Designing a minibinder against a Deinococcus Roadblock/LC7 domain-containing protein

Target sequence: MSVRLEPLLTALRELFGPRLGFGEVQEGDREVVILWDGRIDSVVGLAEGELENAAWQLLSTAQDIWLRGLGGEGTHPGAWATASPEIVVEATGLRLVLLQGEREIASVTVPNRKQERGRGP

Starting binder sequence: SREEREAFLKYRIRRAIEWAREAKGNPETFDLALAHLLNLIHQLSKYTGIEASRTETEVIVRLRDRGGAVYRYPNDPFKLDGFFDHIEELIAQ

This is the structural model for those sequences.
């Protein structure tokens, strides 16, 4: 698997919107600081092993933070509030999915790192 | 792994219980917090056999692996501490 942490965090912001934020990260980091409206909400220690497990942790945590943030303001988050987060491993990357039963109600794809991306001329 | 997902779901459930306890004074927020908690318990149920649901009047816990034991709690924000305590005990095991 060649998906990187920074593109994963970018995909989470695309999925949950701009109120969700993250602290600066580098390859190899084992913790992610998560922000809501620019304020630190939590620090997530990433599971060891495959990035798929870390992605599931982050997707799950992002959903919880998003729900608590919107719910605390009286905004109803709809079906997303009770969706099940899953990660689908594909040949080309990871797909971050929110499921209502077997139905995908939202998704975003994080492509694998390009292995042949060199510096241009 | 299954063990990592199970542990993380248990962590999320503890955090969801904290939120539900904080939300007791706000019926709309509490309803959402309880719905979320029940969803997390549902996700955990494939690992543990702990099931929870609600009707208009009750919150119901079913323990699939323990002879199908059933526990009932009033569906009232101010009467659900026993339910929260019971879930916390079950996930600590």
């Amino acid at each position: 698997m060649s998906v990187r942490l920074e593109p994963l965090l970018t995909a989470l912001r695309e999925l949950f919107g701009p109120r969700l934020g993250f602290g600066e990260v580098q390859e190899g980091d084992r913790e992610v600081v998560i922000l809501w409206d620019g304020r630190i909400d939590s620090v997530v220690g990433l599971a060891e092993g495959e990035l798929e497990n870390a992605a599931w942790q982050l997707l799950s945590t992002a959903q919880d933070i998003w729900l608590r943030g919107l719910g605390g303001e009286g905004t109803h988050p709809g079906a997303w509030a009770t969706a099940s987060p899953e990660i689908v491993v594909e040949a080309t990357g990871l797909r971050l999915v929110l499921l209502q039963g077997e139905r995908e109600i939202a998704s975003v794809t994080v492509p694998n790192r390009k292995q042949e991306r060199g510096r241009g001329p | 792994s299954r063990e990592e997902r199970e542990a993380f779901l248990k962590y999320r459930i503890r955090r969801a219980i904290e939120w539900a306890r904080e939300a007791k004074g706000n019926p709309e927020t509490f309803d959402l917090a309880l719905a979320h908690l029940l969803n997390l318990i549902h996700q955990l149920s494939k690992y543990t056999g702990i099931e929870a649901s609600r009707t208009e009047t009750e919150v119901i816990v079913r323990l699939r692996d323990r002879g199908g034991a059933v526990y009932r709690y009033p569906n009232d924000p101010f009467k659900l501490d026993g339910f929260f305590d019971h879930i916390e005990e079950l996930i600590a095991q």

All structures and effects described here come from computer prediction, not measurement, and real binding may differ.

1. Is the F78Y design predicted to outperform the starting binder? No, they perform alike. The substitution adds a hydroxyl to a ring in a binder loop, but neither ring keeps a steady contact with the target. The starting binder remains the current lead.

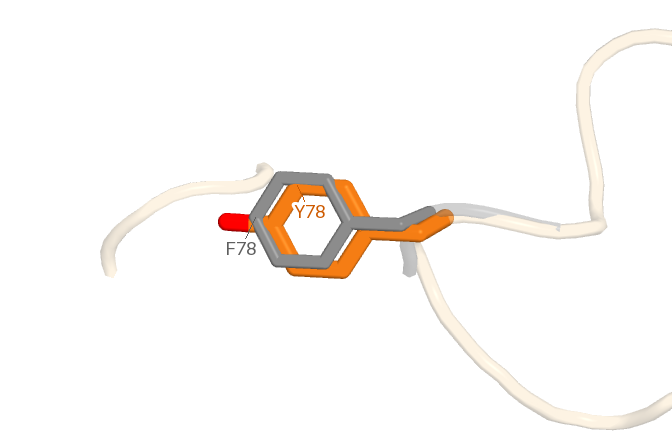
F78Y, with no target residue near enough to draw; close-ups show the old side chain in gray, the new one in orange and target residues in blue. In every panel, a dashed line is a polar contact in that particular model; the text follows the consensus of the predictions, so the two can differ.

2. Which is expected to bind more tightly, the current lead or a design with T29E and N39Q? The new design, which becomes the lead. In the binder's second helix, T29 hydrogen-bonds to the target's G71 backbone, whereas E29 rests against G71. Q39 keeps N39's contact with target T82 but loses its hydrogen bonds to the T82 and A83 backbone. The contacts do not explain the gain, and this comparison cannot credit either substitution alone.

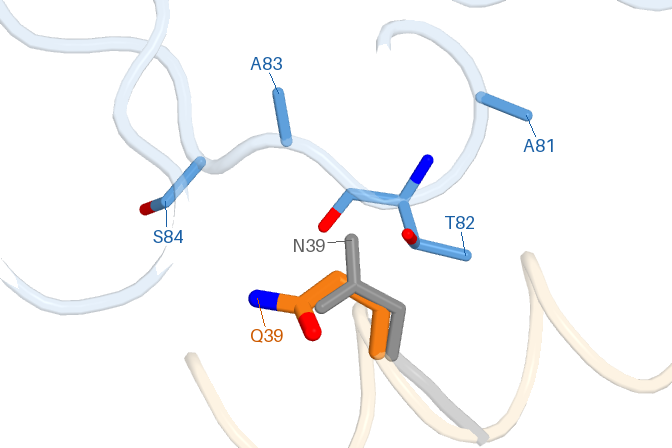
N39Q beside target A81, T82, A83 and S84.

3. Does E29Q improve or worsen predicted binding? It worsens it, so E29 stays. Both side chains lie against the target's G71 and are similar in size. Glutamine lacks the negative charge, which suggests that the charge matters even without a salt bridge to the target.

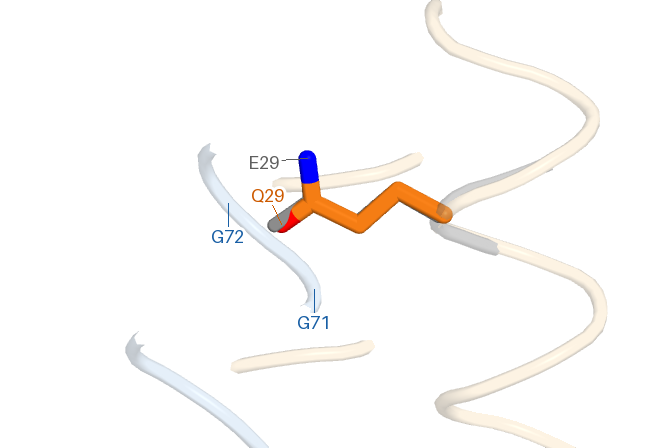
E29Q beside target G71 and G72.

4. Would restoring asparagine with Q39N compromise binding? No, predicted binding is intact, and the lead keeps Q39. The shorter amide still touches target T82 and regains a hydrogen bond to the A83 backbone, without evident benefit. Since either amide serves, T29E probably accounts for the gain in design 2.

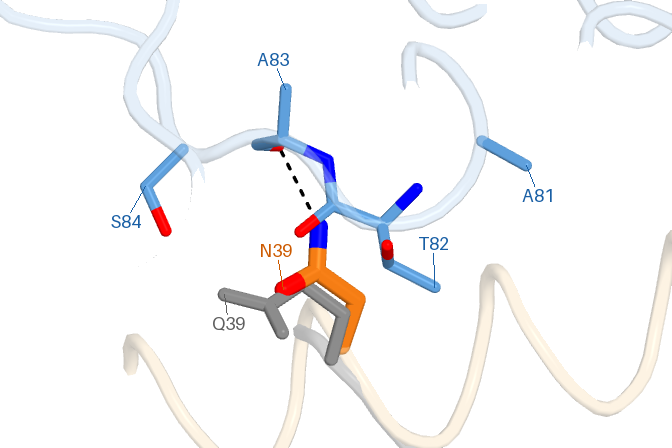
Q39N beside target A81, T82, A83 and S84.

5. Should the L32F design outperform the current lead? No, it is predicted to bind far less well and is dropped. L32, in the binder's second helix, sits against P77 in a target loop. Phenylalanine reaches target G71 and H76 as well, but its rigid ring may be too bulky here. Touching more residues need not mean fitting better.

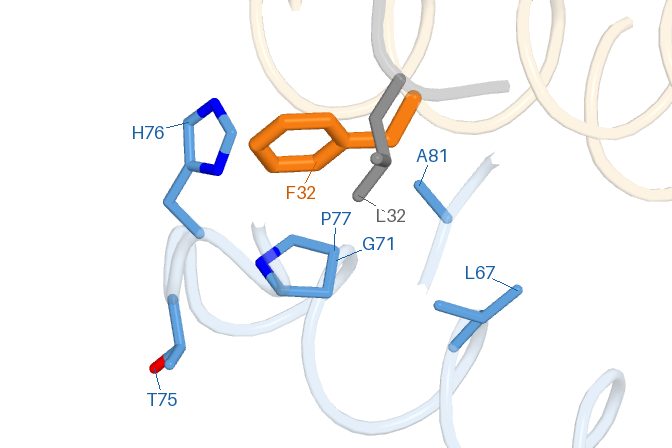
L32F among target L67, G71, T75, H76, P77 and A81.

6. Between the L9F design and the current lead, which has the tighter predicted binding? The lead, so L9 stays. In the binder's first helix, either side chain meets the target's W56. Binder F8 gains contact with target S60, but hydrogen bonds from binder E4 to target N53 and binder R12 to target S60 disappear. The larger ring may shift how the helix sits.

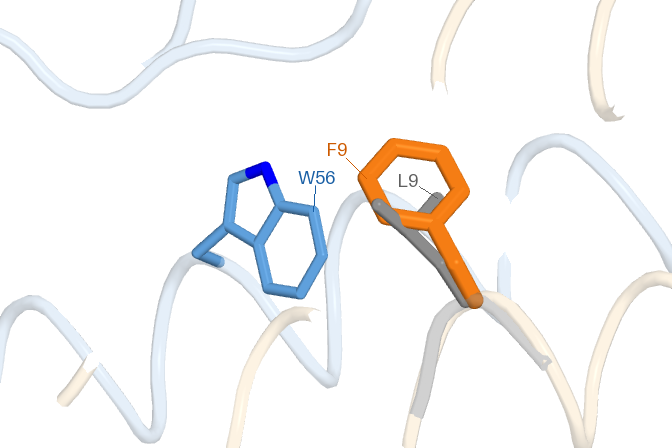
L9F beside target W56.

7. Do F8R and R12F together help or harm predicted binding? They harm it greatly and are discarded. In the lead's first helix, F8 lies against target W56 and Q57, while R12 hydrogen-bonds to target S60 and forms a salt bridge with D64. The variant cannot be placed reliably on the target. The swap plausibly puts a charge where a ring fits and leaves D64 without its salt bridge, though the two effects cannot be separated.

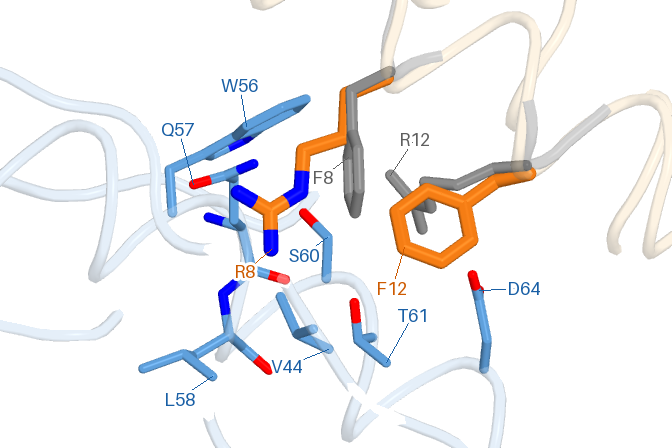
F8R and R12F laid onto the earlier design's pose, near target V44, W56, Q57, L58, S60, T61 and D64.

8. Is R5V expected to compromise binding? Yes, severely, so R5 stays. This first-helix arginine lies against the target's W56 and pairs with its E86. Valine still touches W56 but cannot make the salt bridge. The binder's E4 hydrogen bond also goes, as does the salt bridge from its E22 to target R68, and its Q43 shifts from target S84 to P85. A short, uncharged side chain seems a poor replacement.

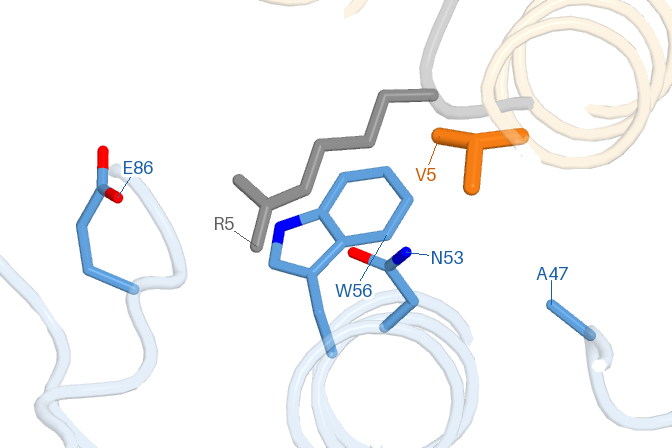
R5V beside target A47, N53, W56 and E86.

9. Does a design with R5D and Q39K outperform the current lead in prediction? No, it falls far behind and is dropped. Binder D5 only grazes target W56, and its charge could repel E86. Binder K39 merely brushes target A81, T82 and A83, where Q39 rested on T82. The binder also loses its E4 and R12 hydrogen bonds and Q43's contact with target S84. Either substitution could be responsible.

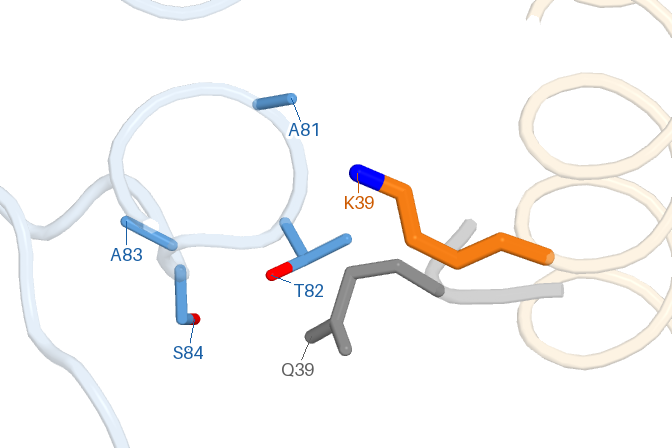
Q39K beside target A81, T82, A83 and S84.

10. Compare the E29R design with the current lead: which should bind more tightly? The lead, by a wide predicted margin, so E29 stays. Arginine contacts the target's G72 in place of G71. Reversing the charge costs more than removing it, consistent with a preference for an acidic residue, although the extra length may contribute.

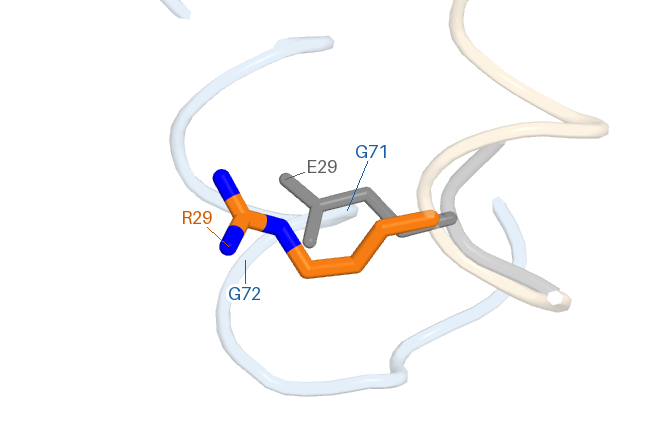
E29R beside target G71 and G72.

11. Can you tell whether L9Y improves or worsens predicted binding? It worsens it and is left behind. Tyrosine keeps leucine's contact with target W56, and binder F8 again gains contact with target S60. The hydrogen bonds lost with L9F survive this time, so ring bulk is a likelier common cause.

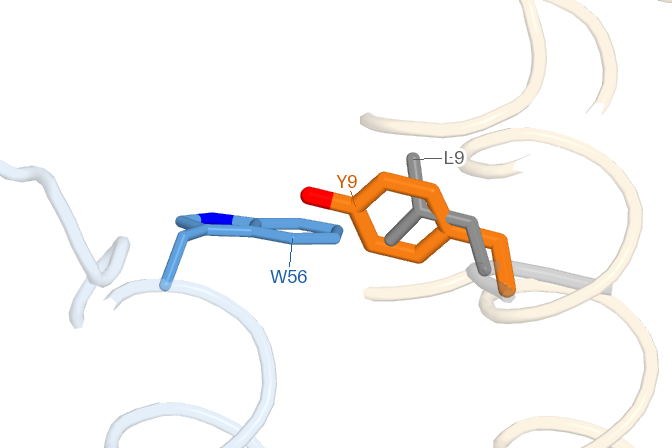
L9Y beside target W56.

12. Does E29N compromise binding? Yes, the model expects weaker binding, and E29 is kept. Asparagine still meets the target's G71, while the hydrogen bond between binder E4 and target N53 is lost. Both neutral amides now trail glutamate, again pointing toward charge.

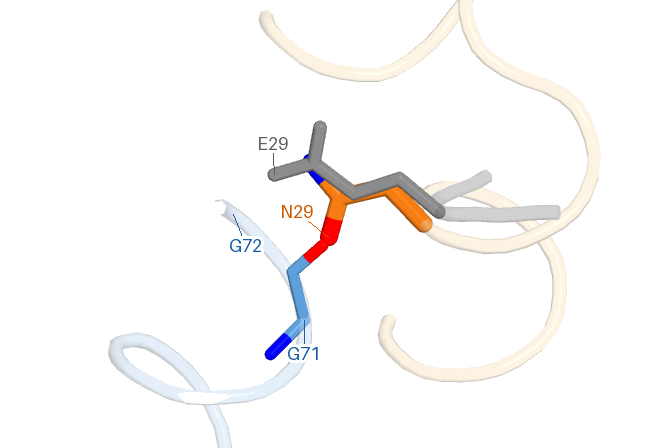
E29N beside target G71 and G72.

13. Will a design with R5Y and A35Q outperform the current lead? No, it is predicted to do far worse and is discarded. Tyrosine removes the positive charge that paired with target E86 beside W56. Glutamine enlarges a second-helix alanine that only skimmed target T82. No dependable binding arrangement emerges, so neither substitution can be blamed alone.

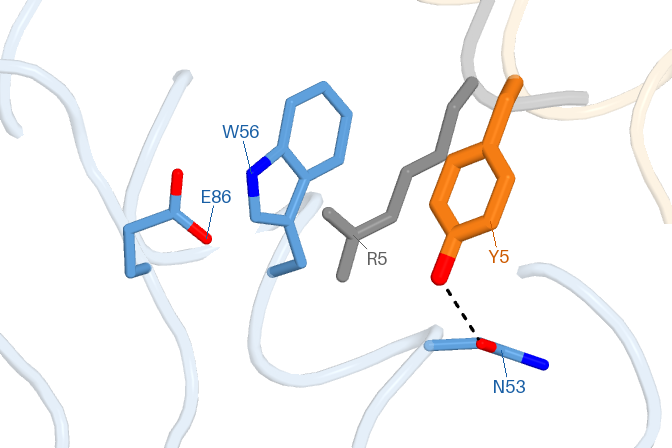
R5Y beside target N53, W56 and E86.

14. Which is the tighter predicted binder, the current lead or a design with W19E and A35S? The lead, by far, and it stays. Its first-helix W19 covers target L67 and R68, while A35 hardly reaches target T82. The variant's position on the target is uncertain. Losing tryptophan's broad nonpolar face seems likelier to matter than adding serine's hydroxyl, but neither is tested alone.

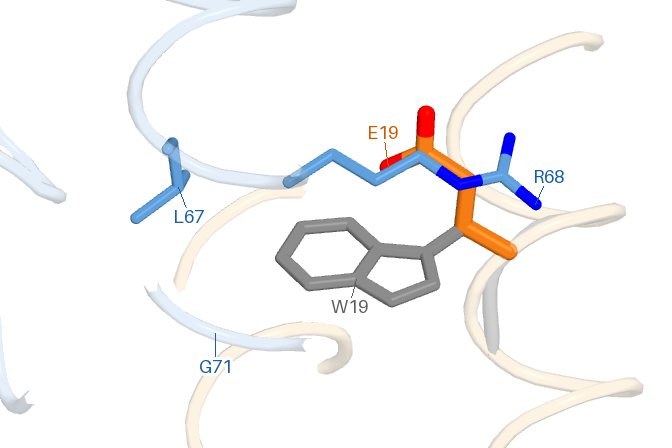
W19E laid onto the earlier design's pose, near target L67, R68 and G71.

15. Do R5K and A35E together improve or worsen predicted binding? Neither; the pair looks neutral and is not adopted. Binder K5 keeps arginine's contact with target W56 but not the E86 salt bridge. Binder E35 settles against target T82 and hydrogen-bonds to H76. Binder L32 also reaches that histidine, and Q39 gains a hydrogen bond to the target's T82 backbone. Lysine may suffice because it is long and positive, or these gains may offset a loss.

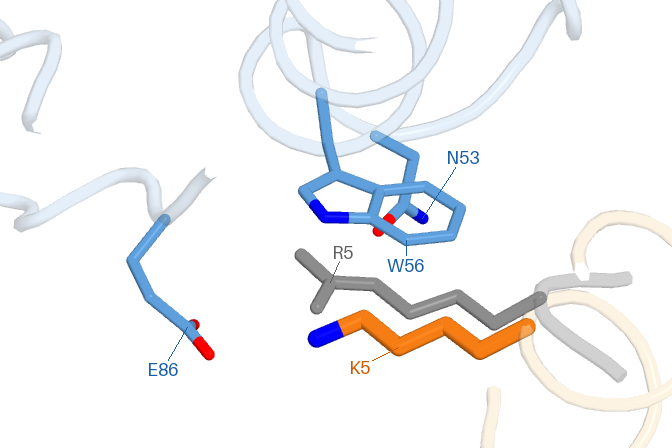
R5K beside target N53, W56 and E86.

16. Would A35L compromise binding? No, predicted binding holds, and the lead keeps A35. Leucine turns alanine's glancing contact with the target's T82 into a fuller one. There appears to be room for a larger side chain, but little reward for filling it.

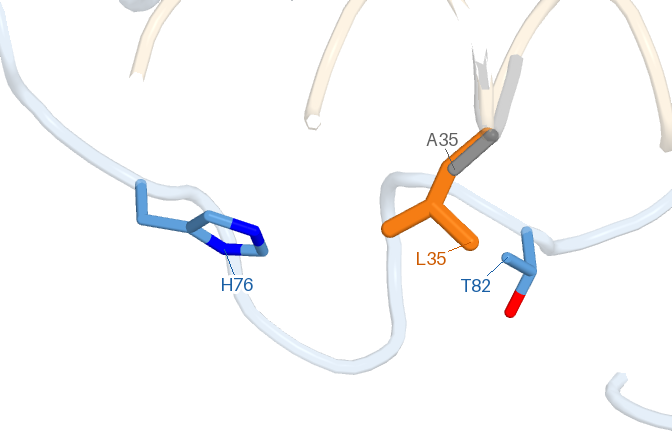
A35L beside target H76 and T82.

17. Is a design with E29I and R64P expected to outperform the current lead? No, it greatly underperforms and is dropped. Binder I29 touches target G72 as well as G71, but lacks glutamate's charge. Binder position 64 lies in a loop with no lasting target contact either way, though proline could strain the fold. Binder Q39 gains a hydrogen bond to target S84, while binder E22 loses its salt bridge to target R68. Either substitution may contribute.

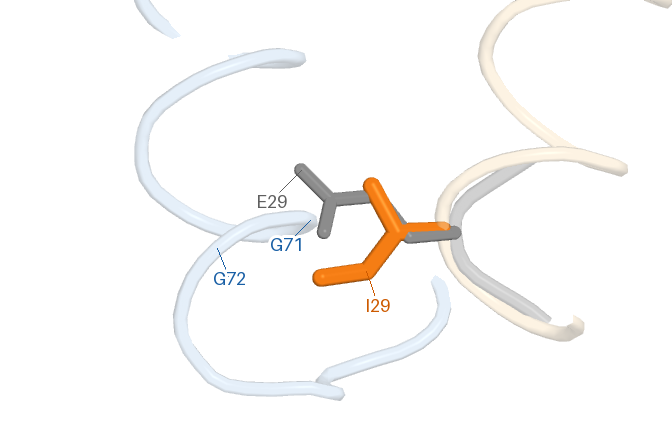
E29I beside target G71 and G72.

18. Set the L40I design beside the current lead: which is predicted to bind more tightly? The L40I design, by a large margin, and it becomes the lead. In the binder's second helix, L40 makes no steady target contact, and I40 only brushes target D64. The binder's E4 and R12 hydrogen bonds and its R5 salt bridge even disappear. The contacts do not explain the gain; isoleucine's different branching may help seat the helices.

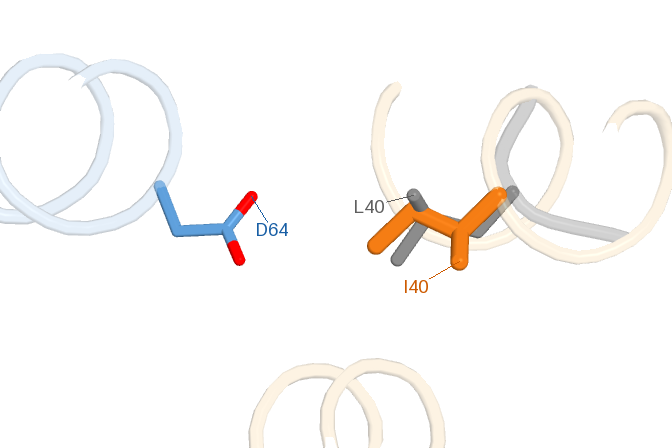
L40I beside target D64.

19. Do L9F and E18Y together raise or lower predicted binding? They lower it sharply and are not kept. Binder F9 meets target W56 as leucine does, and first-helix position 18 only skims target R68 with either side chain. Binder Q43 gains contact and a hydrogen bond with target S84. L9F was unfavorable in an earlier lead, but the share due to E18Y is unknown.

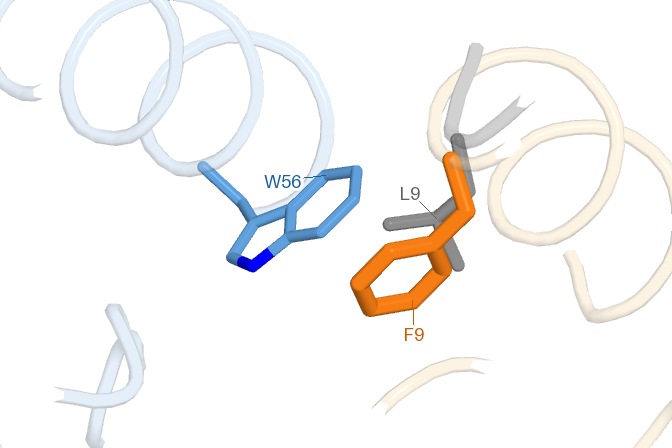
L9F beside target W56.

The best design overall is design 18, which carries T29E, N39Q and L40I. It is predicted to bind far better than the starting binder, with a confidently modelled interface.

Final binder sequence: SREEREAFLKYRIRRAIEWAREAKGNPEEFDLALAHLLQIIHQLSKYTGIEASRTETEVIVRLRDRGGAVYRYPNDPFKLDGFFDHIEELIAQ

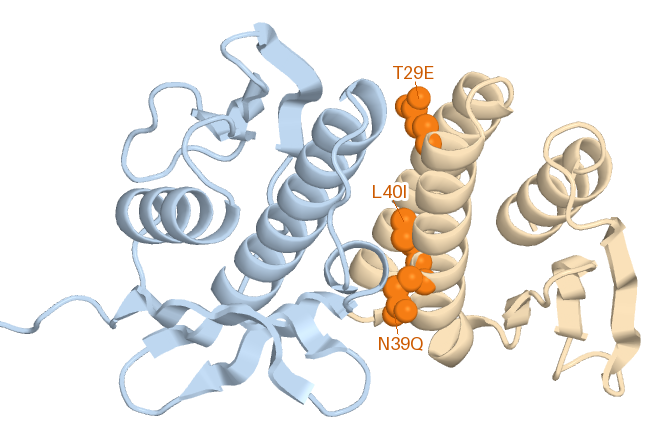
The final complex, with the target pale blue, the binder pale orange and side chains that differ from the start as orange spheres.

The predictions favor a binder that covers the target helix running from N53 to G71. Around target W56, they favor a long, positive side chain at binder position 5, the ring of F8, and leucine at 9. In the final design, R5 also hydrogen-bonds to target N53. Farther along, binder R12 and H36 give target D64 a salt bridge and a hydrogen bond, and binder W19 covers target L67 and R68. Binder R15 and E22 form salt bridges with target D41 and R68, respectively. Of these residues, only R5 and L9 are varied alone.

In the binder's second helix, the predictions favor glutamate at 29 beside target G71, leucine at 32 against target P77 and A81, either amide at 39 against target T82, and isoleucine at 40. Position 35 appears to tolerate more bulk. They disfavor aromatic rings at 9, phenylalanine at 32, valine at 5, and neutral or positive replacements for E29. Designs that remove W19 or swap F8 and R12 also fare poorly, and extra contacts alone are no guide to better predicted binding.